# Interface edits in a minibinder against an Acidobacteriaceae periplasmic heavy metal sensor

The binder covers a mostly helical surface of a periplasmic heavy metal sensor from Acidobacteriaceae. Leucines and aromatic residues form a strip along this surface, bordered by polar and charged side chains and a proline-containing loop.

Target sequence: MTGNSTASGSSSGSGVQFGPPRRWWDDKSAMKTVGISSEQKKNMDAIFDANKPAILSSYQSFLKEQSKLSAISKNSQADKASLFAQIDAVNQARASLQKTVAQMYLEIRQVMSSQQIEKLEKLQ

Starting 76-residue minibinder: DDVREFIKELMRKVRKALKDISDDDDDDDKWFIKQLLKEMLKVLESLLNNSGFFSKEIIEEFENIAEFIIDVVKST

Structure prediction before any mutation:
């Protein structure tokens, strides 16, 4: 219901290429379909835990910059330069967030075979 | 106003996540996650109550944050 992108391999918009960093390997149905071993699941859990602090910190920074933009938008006297600078700051924080998510996504895929990756992409 | 309804639905999801997190304040990770969710609610409320500058991509990013935090809570 959210209006998000539909299928893997489809364009999801300019900045949401990887989707949310979900723990899809916790879903027993997805594990069986993709063929994830218990050792692979253990490695994926470790990768998630290792990347969690950087991703959470990036989310915090994004929320802070968005809060500043919201404060500027309430000020009817805000000048154009301040508004545009804060829009840039939000987009920089968003780009950094996408990089931390992409890092985890790539590490997860590195523990998978190409056949497993193909099966995962068909599920998504 | 489809964007307003999307924001309201996301706020509902975030409030549920806050409710599902233990009230035990001894856990620093849970405390930090609660603060992130509370901060997100403040931003979303600001967007609903004022003509804020936002795009669909930014609102979708809030949903991604919420889903990640839900996964963090489930993994702990």
């Amino acid at each position: 219901m959210t209006g998000n992108s539909t299928a893997s391999g489809s364009s999801s918009g300019s900045g949401v290429q990887f989707g949310p960093p979900r723990r899809w390997w916790d879903d027993k149905s997805a594990m069986k379909t993709v063929g994830i071993s218990s050792e692979q699941k253990k490695n994926m859990d470790a990768i998630f835990d290792a990347n969690k602090p950087a991703i959470l910190s990036s989310y915090q920074s994004f929320l802070k910059e968005q809060s500043k933009l919201s404060a500027i938008s309430k000020n009817s006297q805000a000048d154009k330069a301040s508004l545009f600078a804060q829009i840039d700051a939000v987009n920089q924080a968003r780009a950094s967030l996408q990089k931390t998510v992409a890092q985890m996504y790539l590490e997860i895929r590195q523990v998978m075979s190409s056949q497993q990756i193909e099966k995962l992409e068909k599920l998504q | 106003d489809d964007v307003r309804e999307f924001i309201k639905e996301l706020m509902r999801k975030v409030r549920k996540a806050l409710k599902d997190i233990s009230d035990d304040d001894d856990d620093d990770d849970k405390w930090f996650i609660k603060q992130l969710l509370k901060e997100m609610l403040k931003v979303l409320e600001s967007l609903l109550n004022n003509s804020g500058f936002f795009s669909k991509e930014i609102i979708e990013e809030f949903e991604n944050i919420a889903e990640f935090i839900i996964d963090v809570v489930k993994s702990t």

All structures and binding outcomes described here are computed, and none has been measured. The binder meets the target through its second and third helices. Each candidate carries edits to the binder and is compared with the reference, the best design up to that point.

## I58Q and I69F

In helix 3, Ile58 rests against target Phe62, while Ile69 only grazes target Leu56. The pair of edits is computed to be favorable and is carried forward. The binder shifts: Phe69 contacts target Leu56, Tyr59 and Leu63, Gln58 has no lasting contact, and binder Asp29 gains a salt bridge to target Lys52. The ring plausibly covers the hydrophobic strip better, although neither edit is tested alone.

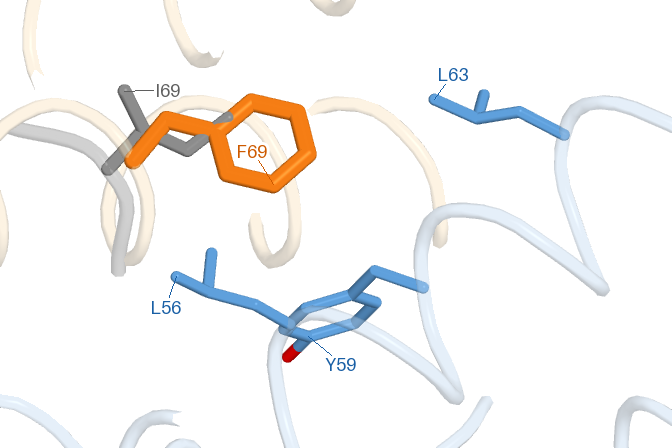
I69F beside target Leu56, Tyr59 and Leu63, with the old side chain gray, the new one orange and target residues blue. Only one of the repeated predictions is pictured each time, with dashes for its possible hydrogen bonds; the description keeps to bonds found in a majority of the models.

## N50Q, E61M, I65T and F68N

Asn50 brushes target Lys74, and Glu61 forms a salt bridge with target Arg94. Ile65 contacts target Tyr59 and Phe62, while Phe68 sits among target Pro21, Phe48, Ile55, Leu56 and Tyr59. This candidate is predicted to destabilize the complex greatly. The binder cannot be placed reliably, perhaps because it loses a charge pair while hydrophobic contacts turn polar.

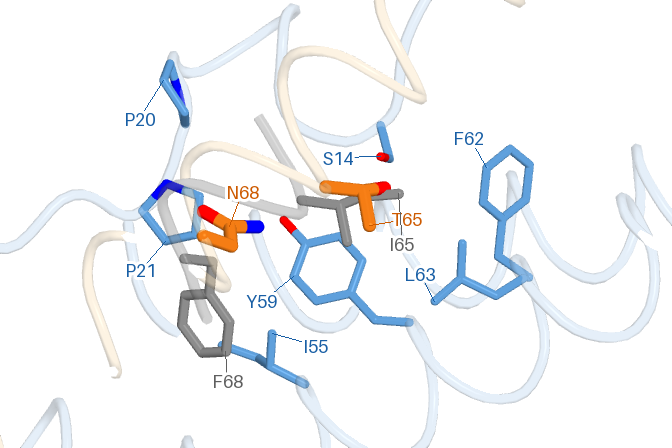
F68N and I65T overlaid on the reference pose, near target Pro21, Ile55, Tyr59 and Phe62.

## E61D

This edit shortens Glu61, the helix 3 partner of target Arg94, and keeps its charge. The change is computed to be unfavorable. Asp61 preserves the salt bridge, but binder Phe69 loses contact with target Leu63. Reaching the arginine with a shorter side chain may compromise packing farther along the helix.

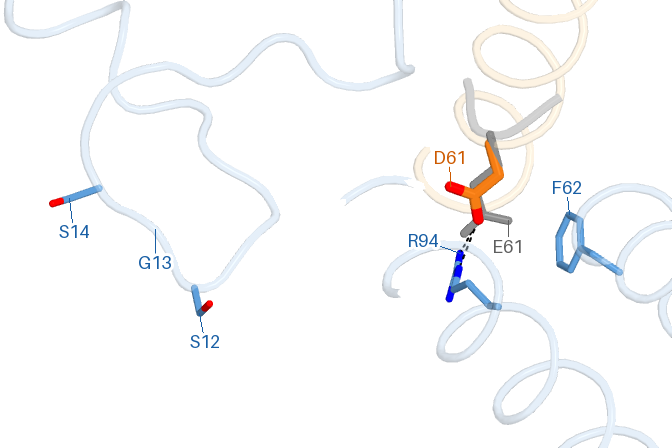
E61D with target Phe62 and Arg94.

## L47N, N49Q, N64Y and F69V

Leu47 lightly contacts target Gln66 and Ser70, as Asn49 does target Lys74. Asn64 lies against target Pro20, and Phe69 against target Leu56, Tyr59 and Leu63. Together the edits are computed to be strongly unfavorable, and no dependable binding arrangement emerges. Losing the Phe69 ring may leave a gap, and a polar residue at 47 may disturb the binder's own packing.

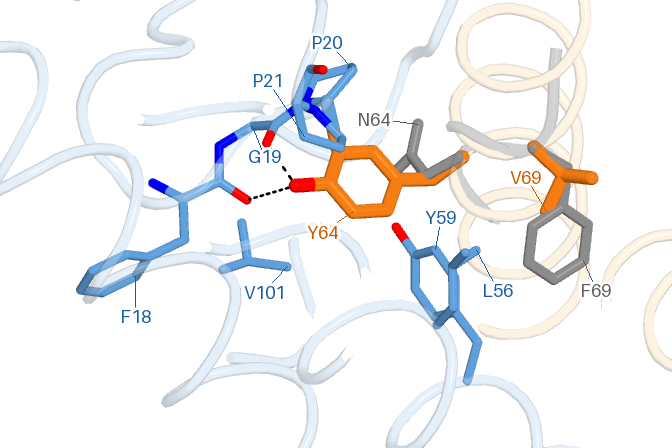
N64Y and F69V with target Pro20, Pro21, Leu56 and Tyr59.

## F32Y and S46I

In helix 2, Phe32 contacts target Gln60, and Ser46 just reaches target Ser70 and Lys74. These edits are predicted to destabilize the complex. Tyr32 nevertheless contacts target Leu56 and Gln60, hydrogen bonding to the latter, and Ile46 settles against target Ser70. The contacts do not explain the result.

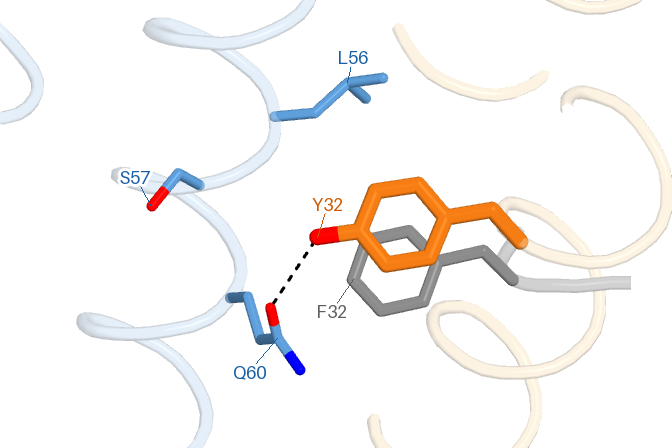
F32Y with target Leu56, Ser57 and Gln60.

## E61R

Glu61, paired with target Arg94, becomes a positively charged arginine. A large destabilization of the complex is predicted, and the binder's position becomes uncertain. The likely cause is loss of the salt bridge, possibly compounded by repulsion between the arginines.

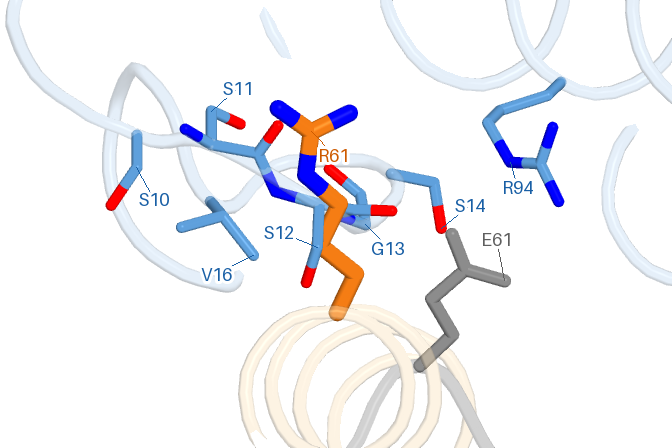
E61R overlaid on the reference pose, near target Ser14, Val16 and Arg94.

## F32R, I65F, E67Q and F68I

Phe32 touches target Gln60, Ile65 meets target Tyr59 and Phe62, and Glu67 forms a salt bridge with target Arg22. Phe68 occupies the patch around target Phe48 and Ile55. The combination is computed to be highly unfavorable and yields no trustworthy placement. Exchanging branched and aromatic shapes at 65 and 68 may spoil the fit, though the charge changes could also contribute.

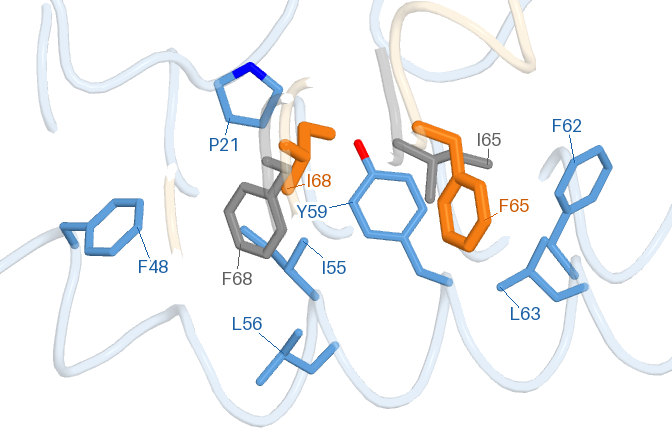
F68I and I65F overlaid on the reference pose, near target Phe48, Ile55, Tyr59 and Phe62.

## E61G

Glycine removes the Glu61 side chain that reaches target Arg94. This edit is predicted to destabilize the complex severely, leaving the binding geometry unresolved. No positive charge is added, so losing the salt bridge may be enough, although glycine can also weaken a helix.

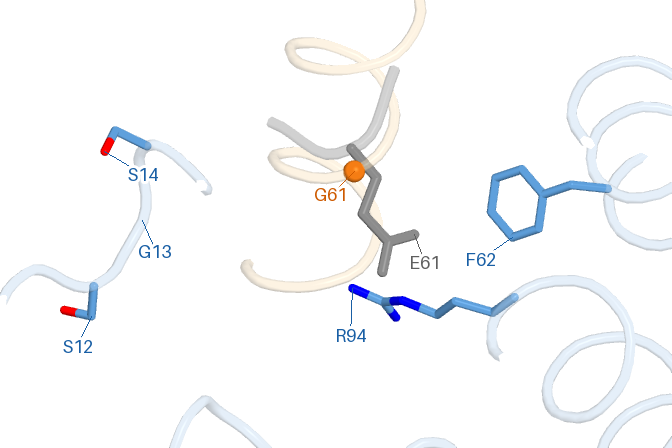
E61G with target Phe62 and Arg94.

## E39L

Glu39, in helix 2, makes only marginal contact with target Ser67. Leucine here is predicted to stabilize the complex, and the candidate becomes the reference. Leu39 lies against target Leu63. A nonpolar side chain probably suits this edge of the hydrophobic strip better than a carboxylate, which is costly to shield from water.

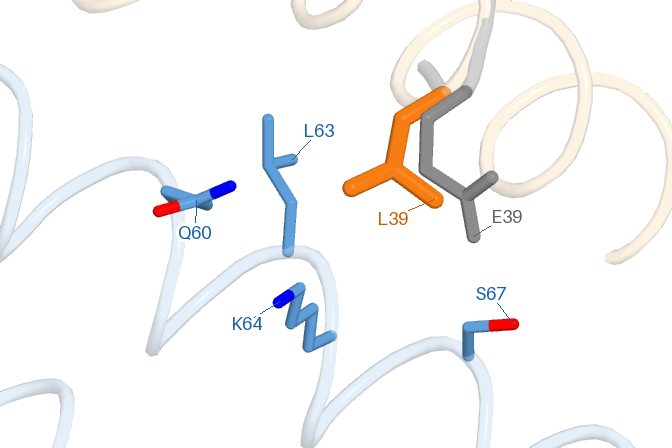
E39L with target Gln60, Leu63, Lys64 and Ser67.

## M40A, F54Y, V72I and T76S

Met40 in helix 2 contacts target Leu63, and Val72 in helix 3 contacts target Phe48, Lys52 and Leu56. Outside the helices, Phe54 has no consistent target partner and Thr76 skims target Lys52. The set is computed to be favorable, and all four edits are kept.

Ile72 retains target Lys52 and Leu56, Tyr54 grazes target Gln66, and Ser76 makes no lasting contact. Ala40 hardly reaches target Leu63, which binder Val43 now meets. Repacking around that leucine may help, but no single edit can be credited.

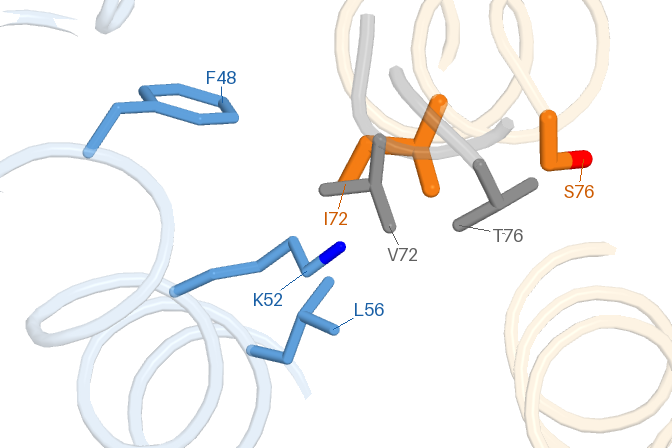
V72I and T76S with target Phe48, Lys52 and Leu56.

## I33M, L47F, E61K and I65F

Ile33 contacts target Leu56, and Leu47 brushes target Gln66 and Ser70. Glu61 pairs with target Arg94 and now touches target Phe62, while Ile65 meets target Tyr59, Phe62 and Leu63. The candidate is computed to be very unfavorable, with no reliable bound structure. Charge reversal at 61 could account for this, as with E61R, and the added rings may cause crowding.

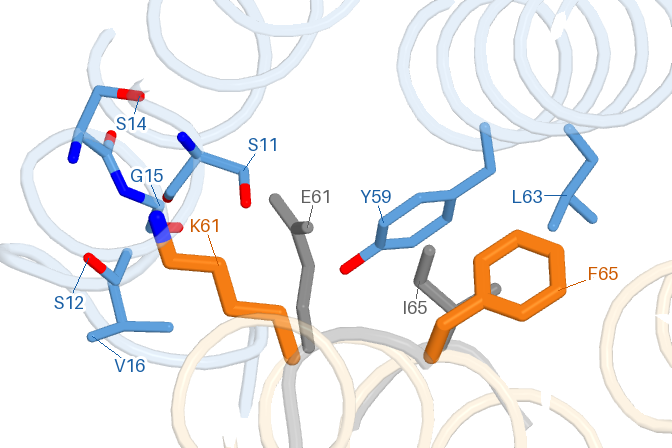
I65F and E61K overlaid on the reference pose, near target Val16, Tyr59 and Leu63.

## Y54N and E61Y

Loop residue Tyr54 is in slight contact with target Gln66, and Glu61 engages target Phe62 and Arg94. Replacing both is predicted to destabilize the complex greatly. The binder moves, and Asn54 has no stable partner. Tyr61 leans on target Arg94 and hydrogen bonds to target Gln98, contacts that appear to be a poor substitute for the charge pair.

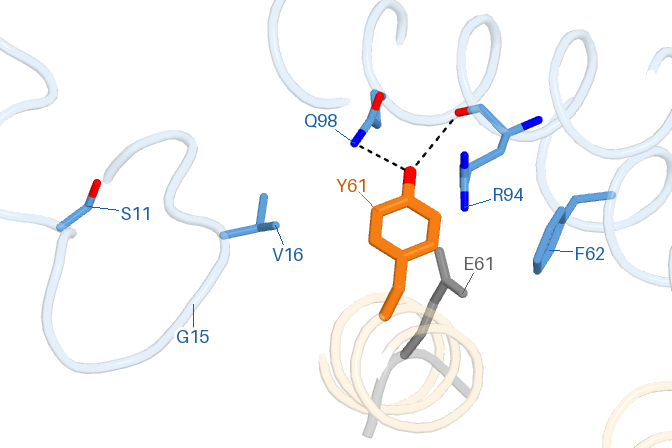
E61Y with target Phe62, Arg94 and Gln98.

## F32N and S46P

In the reference, Phe32 lies against target Leu56 and Gln60, and Ser46 hydrogen bonds to target Ser70. The two edits are computed to be strongly unfavorable. In a shifted pose, Asn32 loses regular contact with the target, and Pro46 touches target Ser70 without the hydrogen bond. Lost aromatic packing and distortion of helix 2 by proline are both plausible causes.

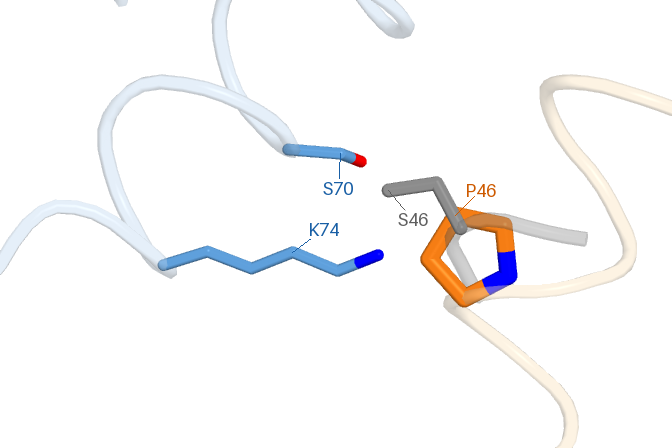
S46P with target Ser70 and Lys74.

## F68I

This candidate changes only Phe68, which nestles among target Pro21, Phe48, Ile55, Leu56 and Tyr59. Isoleucine is predicted to destabilize the complex severely, and the binder has no well-defined position. Hydrophobicity alone seems insufficient here: a shorter, branched side chain probably cannot span the patch as the ring does.

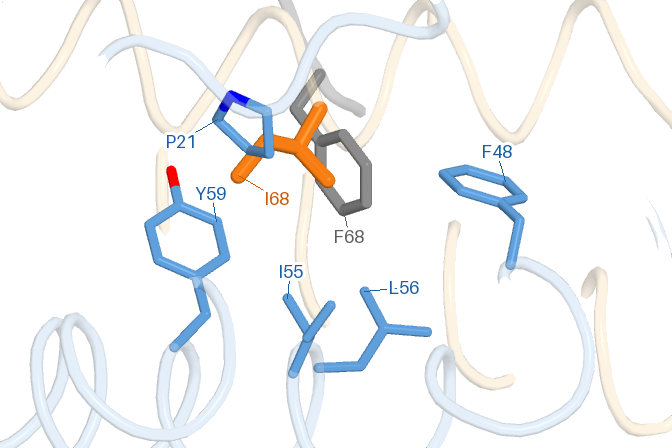
F68I with target Pro21, Phe48, Ile55, Leu56 and Tyr59.

## Y54H and E61A

Tyr54 grazes target Gln66, while Glu61 touches target Phe62 and pairs with target Arg94. The computed effect of these edits is highly unfavorable. Ala61 keeps the Phe62 contact without the salt bridge, and His54 has no persistent partner. The binder shifts, bringing its Phe53 against target Ser73 and Leu83. This again suggests that the charge pair holds the binder in register, though the loop edit may contribute.

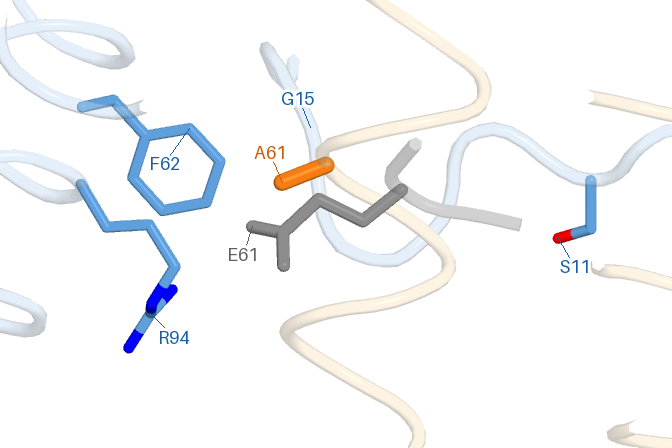
E61A with target Phe62 and Arg94.

## S46M and E67Q

Ser46 hydrogen bonds to target Ser70, while Glu67 no longer has a regular target contact in the reference. This pair is predicted to stabilize the complex and is retained. Met46 gives up the hydrogen bond and extends across target Ser67, Ser70 and Ala71, while Gln67 remains unengaged. The broader packing of the flexible methionine is a plausible reason, but an effect of removing the charge at 67 cannot be excluded.

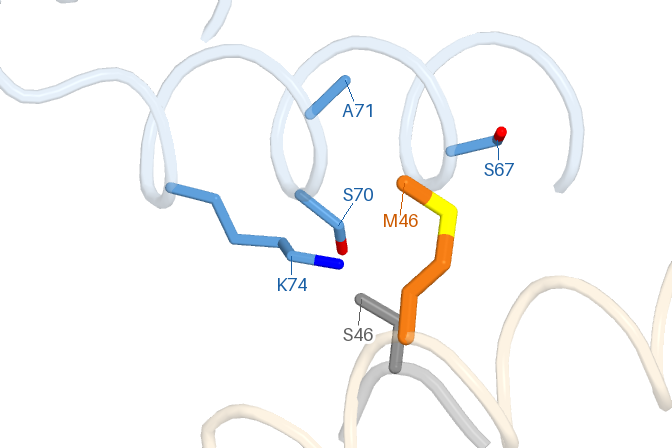
S46M with target Ser67, Ser70, Ala71 and Lys74.

## The combined edits

The best design carries E39L, M40A, S46M, F54Y, I58Q, E67Q, I69F, V72I and T76S. It is computed to be far more favorable than the starting design, and its interface is predicted with confidence.

Final sequence: DDVREFIKELMRKVRKALKDISDDDDDDDKWFIKQLLKLALKVLEMLLNNSGFYSKEQIEEFENIAQFFIDIVKSS

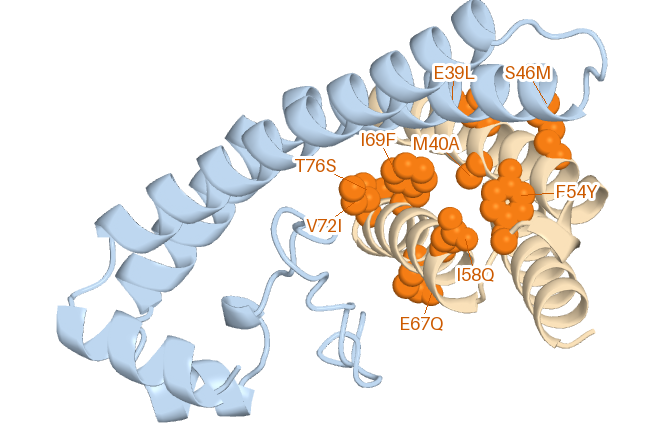
The final complex, with the target pale blue, the binder pale orange and side chains that differ from the start as orange spheres.

## What the predictions favor against this target

The clearest preferences lie in binder helix 3. Position 61 favors glutamate opposite target Arg94: aspartate is computed to be unfavorable, and every candidate without an acid there is strongly so. Position 68 favors phenylalanine in the patch between target Pro21 and Tyr59. Nearby, binder Ile65, Phe69 and Ile72 supply nonpolar cover for target Leu56, Tyr59, Phe62 and Leu63, although these positions are only edited in combination.

On helix 2, the predictions favor a continuous hydrophobic face, formed by binder Phe32, Ile33, Leu36, Leu39, Val43 and Met46 and running from target Leu56 to Ala71. Leucine at 39 is supported by a single edit, and methionine at 46 by a paired one.

The predictions argue against shortening, removing or reversing the acidic side chain at binder position 61, and against losing the ring at 68. Combined edits also suggest caution with polar replacements at 32 or 65, added bulk at 65, a smaller residue at 69 and proline within helix 2.